Mutating a nanobody against a Paenibacillus YolD-like protein

A lone phenylalanine stands out at this binding site, an aromatic ring among residues that are mostly polar or charged, many of them glutamates and glutamines. It belongs to the target, a YolD-like family protein from Paenibacillus, and the binder is a nanobody (VHH). All structures and changes in binding described here are predictions, not measurements.

Target sequence: MAAVPKPSKSKQTENIRPKLDEFTQEEIAEKLREAQESHKPIFISAWRREPFKGEVIELDGQTQRIHIRRGYDDTVKIPFKDILKVDDPGE

Starting nanobody: DVQLVESGGGLVQPGGSLRLSCAASGFTSNILAMGWFRQAPGKEREFIGAINLLPGTTFYAVSEKGRFTISRDNSKNTLYLQMNSLRPEDTAVYYCAAGRKTSRDASDYQYWGQGTLVTVSS

Here is the predicted structure of the unmutated complex.
Amino acid sequence: MAAVPKPSKSKQTENIRPKLDEFTQEEIAEKLREAQESHKPIFISAWRREPFKGEVIELDGQTQRIHIRRGYDDTVKIPFKDILKVDDPGE
Amino acid sequence: DVQLVESGGGLVQPGGSLRLSCAASGFTSNILAMGWFRQAPGKEREFIGAINLLPGTTFYAVSEKGRFTISRDNSKNTLYLQMNSLRPEDTAVYYCAAGRKTSRDASDYQYWGQGTLVTVSS
Repeated sequence: MAAVPKPSKSKQTENIRPKLDEFTQEEIAEKLREAQESHKPIFISAWRREPFKGEVIELDGQTQRIHIRRGYDDTVKIPFKDILKVDDPGE
Repeated sequence: DVQLVESGGGLVQPGGSLRLSCAASGFTSNILAMGWFRQAPGKEREFIGAINLLPGTTFYAVSEKGRFTISRDNSKNTLYLQMNSLRPEDTAVYYCAAGRKTSRDASDYQYWGQGTLVTVSS
């Protein structure tokens, strides 16, 4: 008897901010601090955003936002809780 | 200018409670941790606990955890230390500190308040 295929998951799951544990959040925070200190670009994956490359120019502990420069006069402010992972940009 | 101002110290009976406050101002966006230390007469400064401002987690070094609780009010940029079940050996000057990351080592914190005296005595 072949198994009945299940319907696709609802998009509601994709619209819910993933819950990261404290260890993962601390690891992300440490990577951001190191990237700022080294001036090394990073590749950022964030909830409800296309992943992108940028340089950490400011970490704002009061508002819990990070400021990433993506190019000339192109800086975004991202809530820390939206960041899912931080990677090297492949070089 | 970064300024840290502690308040809430005073005389309390053994078994009593106090809540200390640390009002922070002039923070640069690169200050990412705050903590509490204390120093009793003739002793080295002792780590109590700290909070990462990013992501907002707390941890404690005091063997009496459960007596002391760290919290903060982000809207006022104020750090608190709730102290319960106080004992005479808790008598000390309590200091607020700030830096880039949490650490048990006082030398890792760049900014310090003037301290507030807590005396636990019958």

Residues are numbered sequentially along each chain, not by an antibody scheme. The nanobody meets the target mainly through its binding loops, CDR1, CDR2 and CDR3. Each mutant is made from, and compared with, the working design, meaning the best design up to that point.

1. What does N30S do in CDR1, where Asn30 only grazes the target's Gln36 and Leu59? Predicted affinity is about the same, and the starting design stays. Ser30 has no lasting contact with the target, so those light touches seem to be worth little in this design.

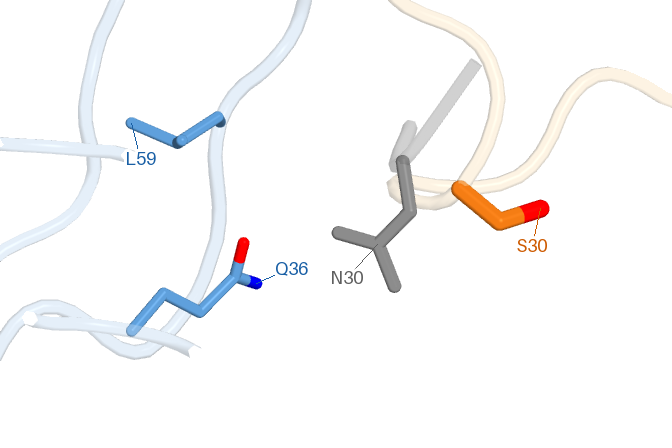
N30S beside target Gln36 and Leu59, with the old side chain in gray, the new one in orange and target residues in blue. Only one of the repeated predictions is pictured each time, with dashes for its possible hydrogen bonds; the text goes by what most predictions agree on, which may be fewer bonds.

2. Asn52 in CDR2 hydrogen-bonds to the target's Glu26, so how does N52K fare? The mutant is far less likely to bind, by the model, and is dropped. It cannot be placed reliably on the target. Although lysine complements glutamate in charge, it may be too long for a space that suits a short amide.

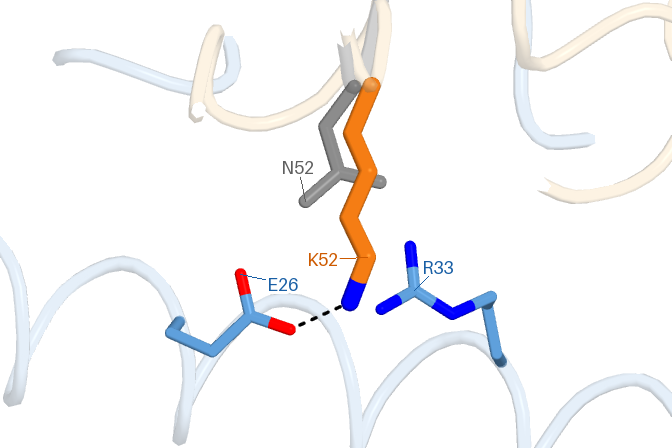
N52K with the target's Glu26 and Arg33.

3. What follows from G56I, at a CDR2 glycine that brushes the target's Gln64? The predicted effect is neutral, and Gly56 is kept. Ile56 also just brushes Gln64, while the binder's Phe27 and Asn77 leave target Gln62 and its Thr57 loses a hydrogen bond to target Glu26. The added side chain appears to find little to grip.

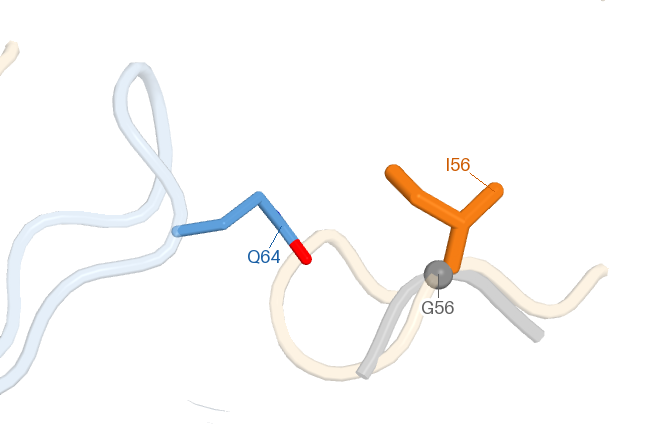
G56I next to target Gln64.

4. Phe27 in CDR1 rests against the target's Gln62; what happens when F27A removes its ring? Predicted binding hardly moves, and the working design stands. Ala27 makes no regular contact, which suggests that this piece of packing is dispensable.

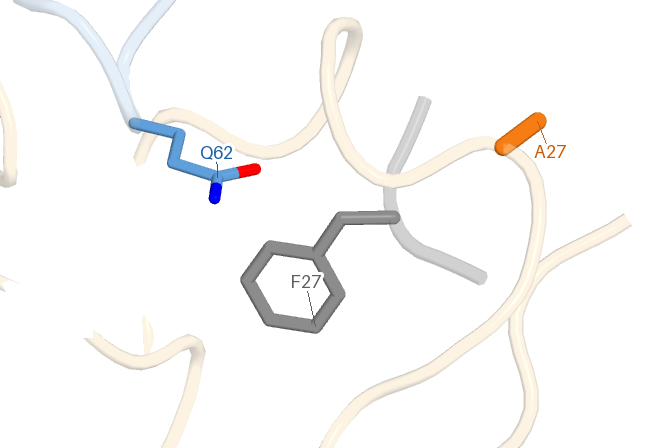
F27A and the target's Gln62.

5. How does T57S affect CDR2, where Thr57 lies against target Glu22 and hydrogen-bonds to Glu26? The mutant is about as likely to bind, by the model, and is not adopted. Ser57 keeps both interactions, and the binder's Arg72 gains a hydrogen bond to the backbone of target Gly61. Threonine's methyl group seems to matter little.

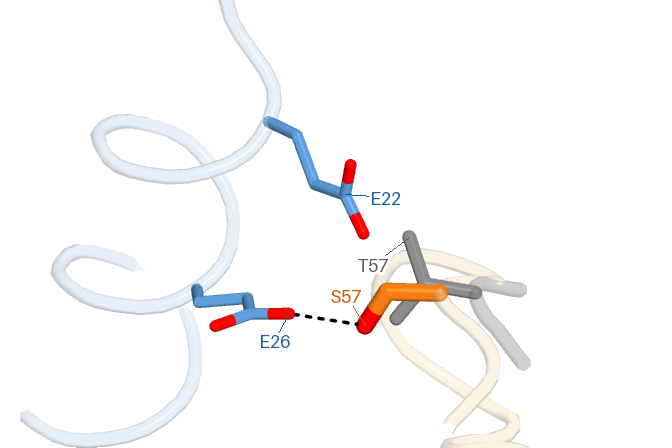
T57S with target residues Glu22 and Glu26.

6. What comes of R100F in CDR3, where Arg100 hydrogen-bonds to the target's Gln36 and forms a salt bridge with its Glu37? The mutation is predicted to impair binding, so arginine stays. Phe100 finds no stable partner. A ring with neither a charge nor a hydrogen-bond donor is probably a poor match for this polar stretch of helix.

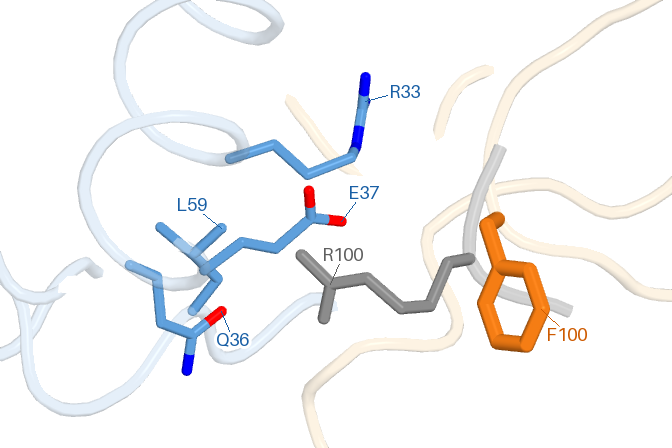
R100F among the target's Arg33, Gln36, Glu37 and Leu59.

7. Pro55 in CDR2 sits against the target's Gln25, Glu26 and Phe80, so what does P55I change? Predicted affinity increases, and this mutant becomes the working design. Ile55 touches the same residues. The binder's Leu54 gains a backbone hydrogen bond to target Gln64, while framework Asn77 parts from target Gln62. Replacing the rigid proline may let the loop settle while keeping a nonpolar group by the target's ring.

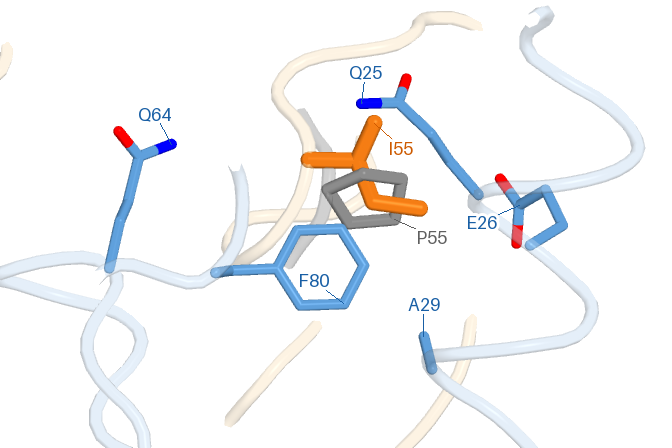
P55I with target Gln25, Glu26, Ala29, Gln64 and Phe80.

8. What happens when T57N puts an amide in place of the threonine that touches target Glu22 and hydrogen-bonds to Glu26? The predicted effect is positive, and the working design is now P55I/T57N. Asn57 preserves both interactions, and the binder's Phe59 comes to lie against target Glu26. Since serine made no difference earlier, the amide's shape or reach may be what seats CDR2 better on the acidic helix.

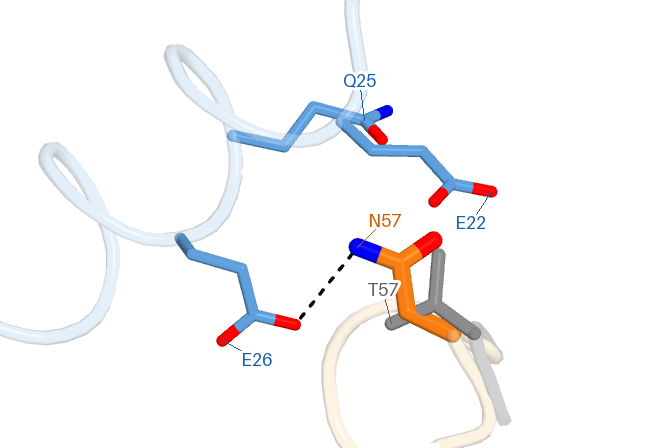
T57N alongside the target's Glu22, Gln25 and Glu26.

9. Leu53 in CDR2 covers target Gly61 and makes a backbone hydrogen bond to target Gln64; how does L53Q turn out? Predicted affinity decreases sharply, and leucine is retained. Gln53 keeps both contacts, and only the touch between binder Ile55 and target Ala29 goes. That hardly explains so large a loss, but burying a polar amide in place of leucine may be costly.

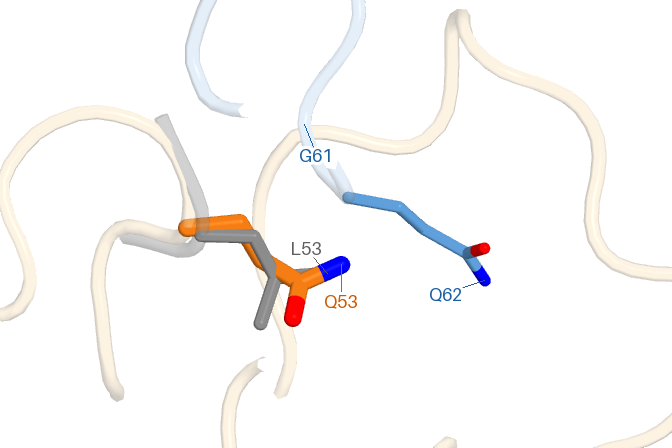
L53Q near target Gly61 and Gln62.

10. What is the effect of I31G, given that Ile31 in CDR1 only skims the target's Gly61? It is predicted to impair binding severely and is discarded. Gly31 forms a backbone-to-backbone hydrogen bond with target Leu59, and binder Arg72 bonds to the backbone of target Gly61. However, the binder's Asn52 and Arg100 lose their hydrogen bonds to target Glu26 and Gln36, and its Phe59 leaves Glu26. Isoleucine may brace the loop in a way that flexible glycine cannot.

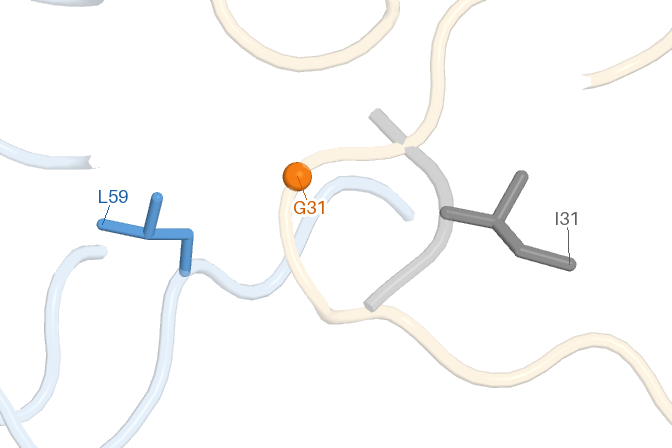
I31G with target Leu59, the old binder overlaid on the new pose.

11. How does N30S behave in the P55I/T57N design, where Asn30 lightly touches target Leu59? The predicted effect is strongly negative, so Asn30 stays. Ser30 has no steady partner, the binder's Phe27 and Leu32 come away from target Gln62 and Arg33, and its Asn52 loses the bond to target Glu26. A mutation that was neutral at first seems here to shift how the loops sit.

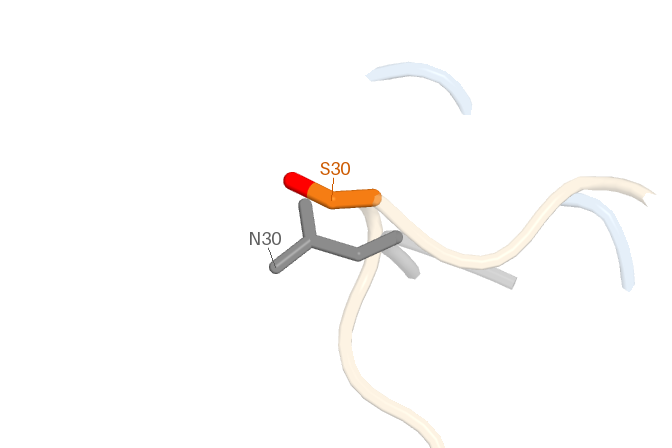
N30S, with no target residue near enough to draw.

12. Ile55 now contacts the target's Gln25, Glu26, Ala29 and Phe80, so what does I55P do? The mutant is less likely to bind, by the model, and is set aside. Pro55 misses Ala29 but keeps the others and makes a backbone hydrogen bond to target Gln64, while binder Lys101 gains a salt bridge to target Glu30. These additions evidently do not compensate, which supports the idea that proline fits this loop less well.

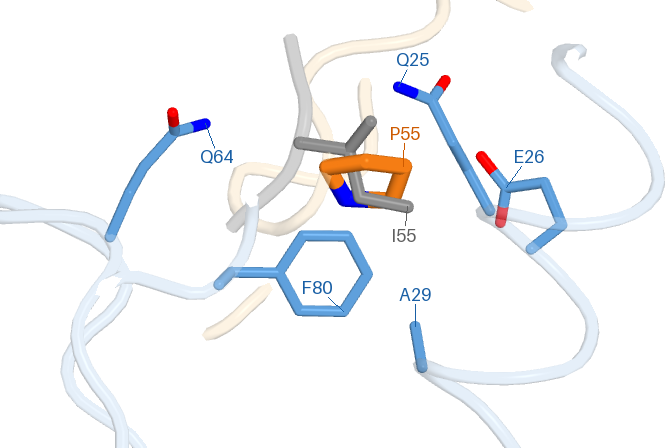
I55P amid target Gln25, Glu26, Ala29, Gln64 and Phe80.

13. What about R104N, at a CDR3 arginine with no persistent target contact? Predicted affinity decreases, and Arg104 remains. Asn104 does not engage the target either. Elsewhere, binder Asn30 gains a hydrogen bond to target Gln36, and binder Asn52 loses its bond to Glu26. The cause looks indirect, perhaps a change in loop shape or less positive charge to attract an acidic site.

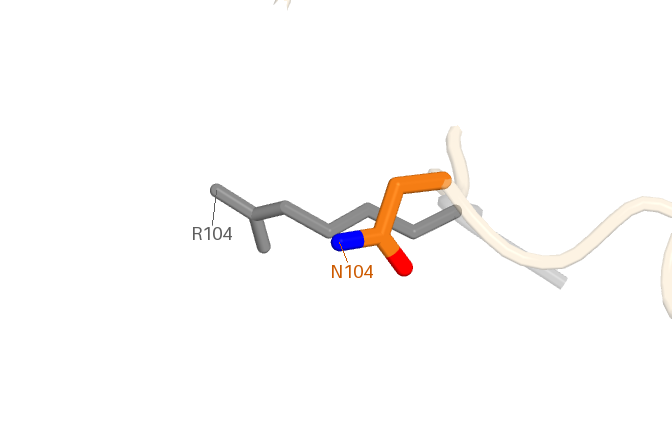
R104N, with no target residue within drawing range.

14. Leu54 in CDR2 nestles against the target's Gln64 and Phe80; what does L54W bring? The mutation is predicted to impair binding greatly and is rejected. No trustworthy arrangement of the complex emerges, so the new contacts are unknown. Tryptophan is probably too bulky for the space that leucine fills.

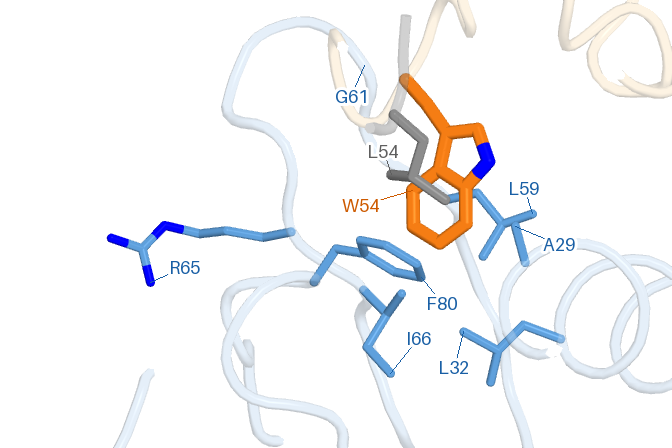
L54W with the target's Ala29, Leu32, Leu59, Gly61, Arg65, Ile66 and Phe80.

15. How does G56L fare at the binder glycine that grazes target Gln64? Predicted affinity is essentially unchanged, and glycine stays. Leu56 does lean on Gln64, but the binder's Leu54 stops doing so. Binder Asn52 loses its bond to target Glu26, and Ile55 leaves target Ala29. Binder Ser29 meets target Leu59, and Arg100 nears the target's like-charged Arg33. Gains and losses appear to cancel.

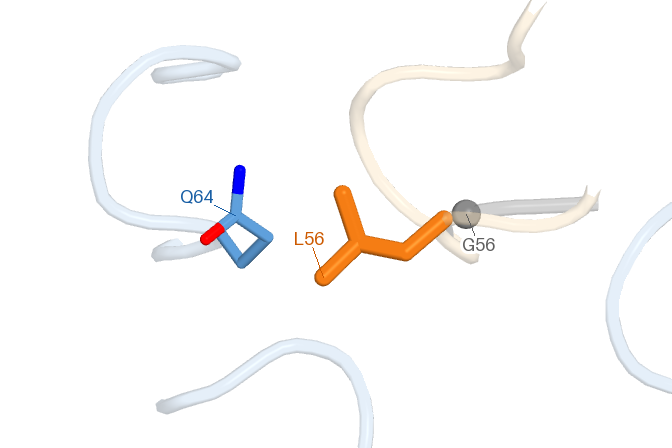
G56L beside the target's Gln64.

16. What results when I55V shortens the side chain lying against target Gln25, Glu26, Ala29 and Phe80? The mutation is predicted to improve binding and is carried forward with T57N. Val55 touches only Gln25 and Phe80, and the binder's Asn52 now presses against target Glu26. Valine may keep isoleucine's freedom from the proline ring while letting its neighbors draw closer to the helix.

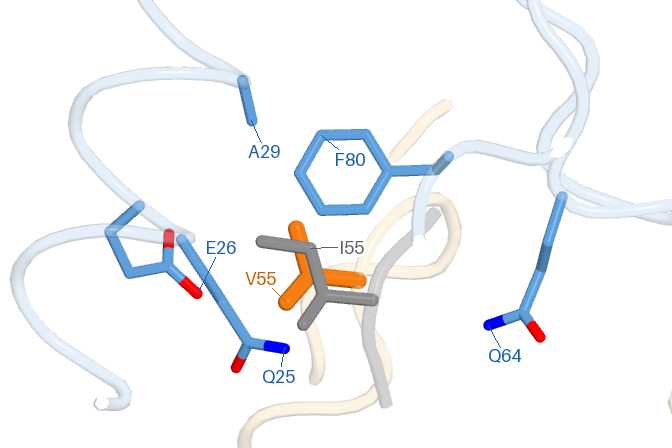
I55V with the target's Gln25, Glu26, Ala29, Gln64 and Phe80.

17. With Val55 in place, binder Ile31 has no regular target contact, so what does I31G do here? The mutant is much less likely to bind, by the model, and Ile31 is kept. Gly31 also stays clear of the target, and binder Lys101 loses its hold on target Arg33. The contacts explain little, but the repeated result points to a structural role for isoleucine.

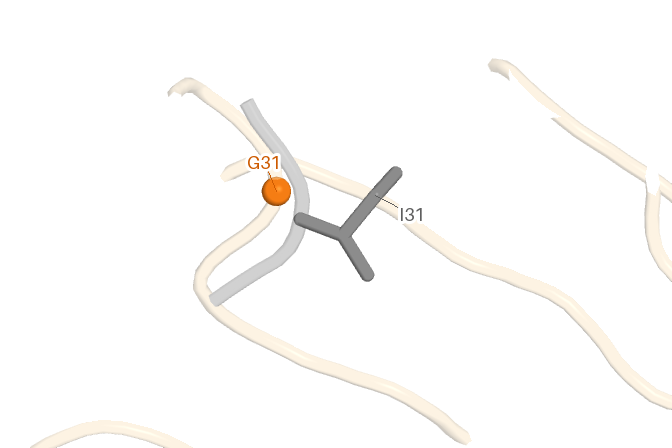
I31G, with no target residue close enough to show.

18. And what does N30S do in the P55V/T57N design, where Asn30 makes no lasting contact with the target? The predicted effect is neutral, and the working design is unchanged. Ser30 is just as detached. The cost of this mutation apparently depends on the rest of the binder.

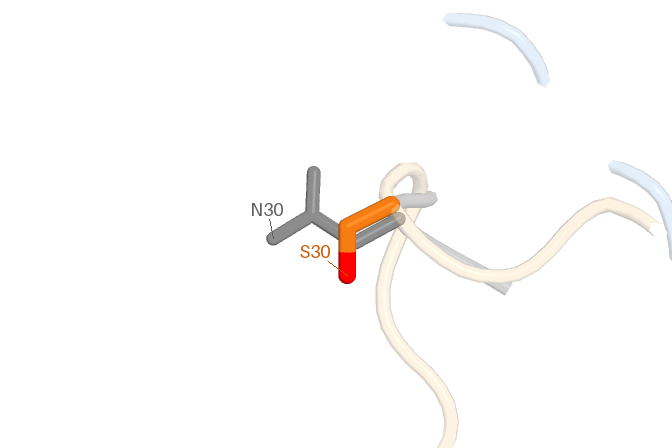
N30S, shown without target residues because none lies close enough.

19. Binder Leu32 in CDR1 lies against target Leu59; how does L32Y play out? Predicted affinity decreases steeply, and leucine stays. Tyr32 keeps that contact, adds target Arg33 and hydrogen-bonds to target Gln36, while binder Leu54 reaches target Ile66. But binder Arg100 loses its own contacts with Arg33 and Gln36, and binder Leu53 lifts off target Gly61. The larger ring seems to make its contacts by displacing more useful ones.

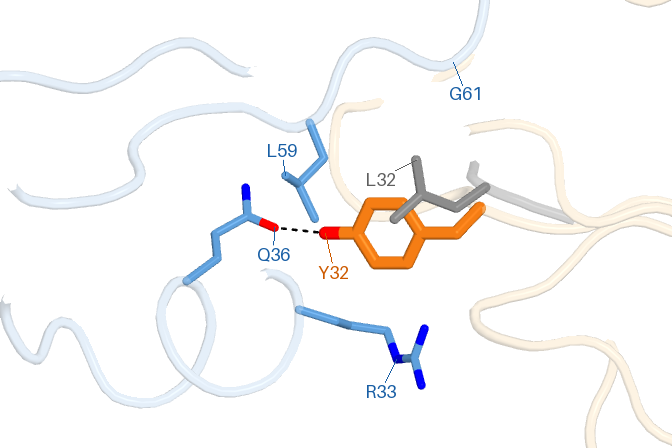
L32Y among target Arg33, Gln36, Leu59 and Gly61.

The best design overall is P55V/T57N. By the model it is far more likely to bind than the starting nanobody, and its interface is predicted with confidence.

Final sequence: DVQLVESGGGLVQPGGSLRLSCAASGFTSNILAMGWFRQAPGKEREFIGAINLLVGNTFYAVSEKGRFTISRDNSKNTLYLQMNSLRPEDTAVYYCAAGRKTSRDASDYQYWGQGTLVTVSS

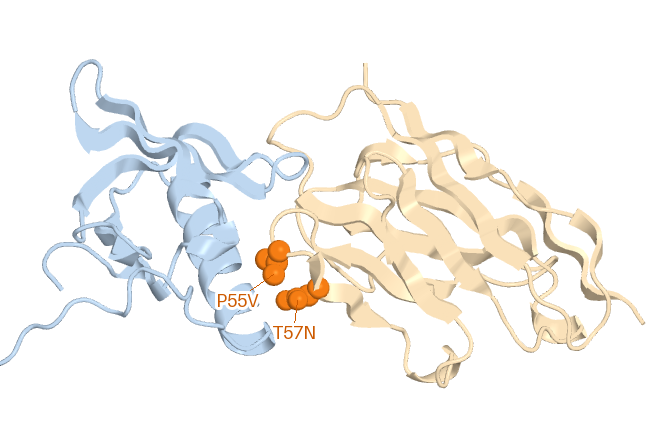
The whole final complex, with the target in pale blue, the binder in pale orange and the side chains changed by P55V/T57N as orange spheres.

So what does this target want from a binder? The predictions favor an interface built on CDR2, with modest aliphatic side chains at its center: Leu53 over target Gly61, and Leu54 and Val55 against target Phe80, with the loop's backbone bonding to target Gln64. At position 55, valine is preferred to isoleucine, and isoleucine to proline. Toward the target's Glu26, they favor the short amides of binder Asn52 and Asn57, with Phe59 alongside. In CDR3 they favor Arg100, whose charge and hydrogen-bond donors suit target Glu37 and Gln36.

The predictions argue against large aromatics at binder positions 32 and 54, lysine at 52, a polar amide at 53 and phenylalanine at 100. They also favor keeping the binder's Ile31 and Arg104, despite little or no direct contact, and Asn30, where serine is at best neutral. Binder positions 27 and 56 tolerate the mutations tried, with no predicted gain.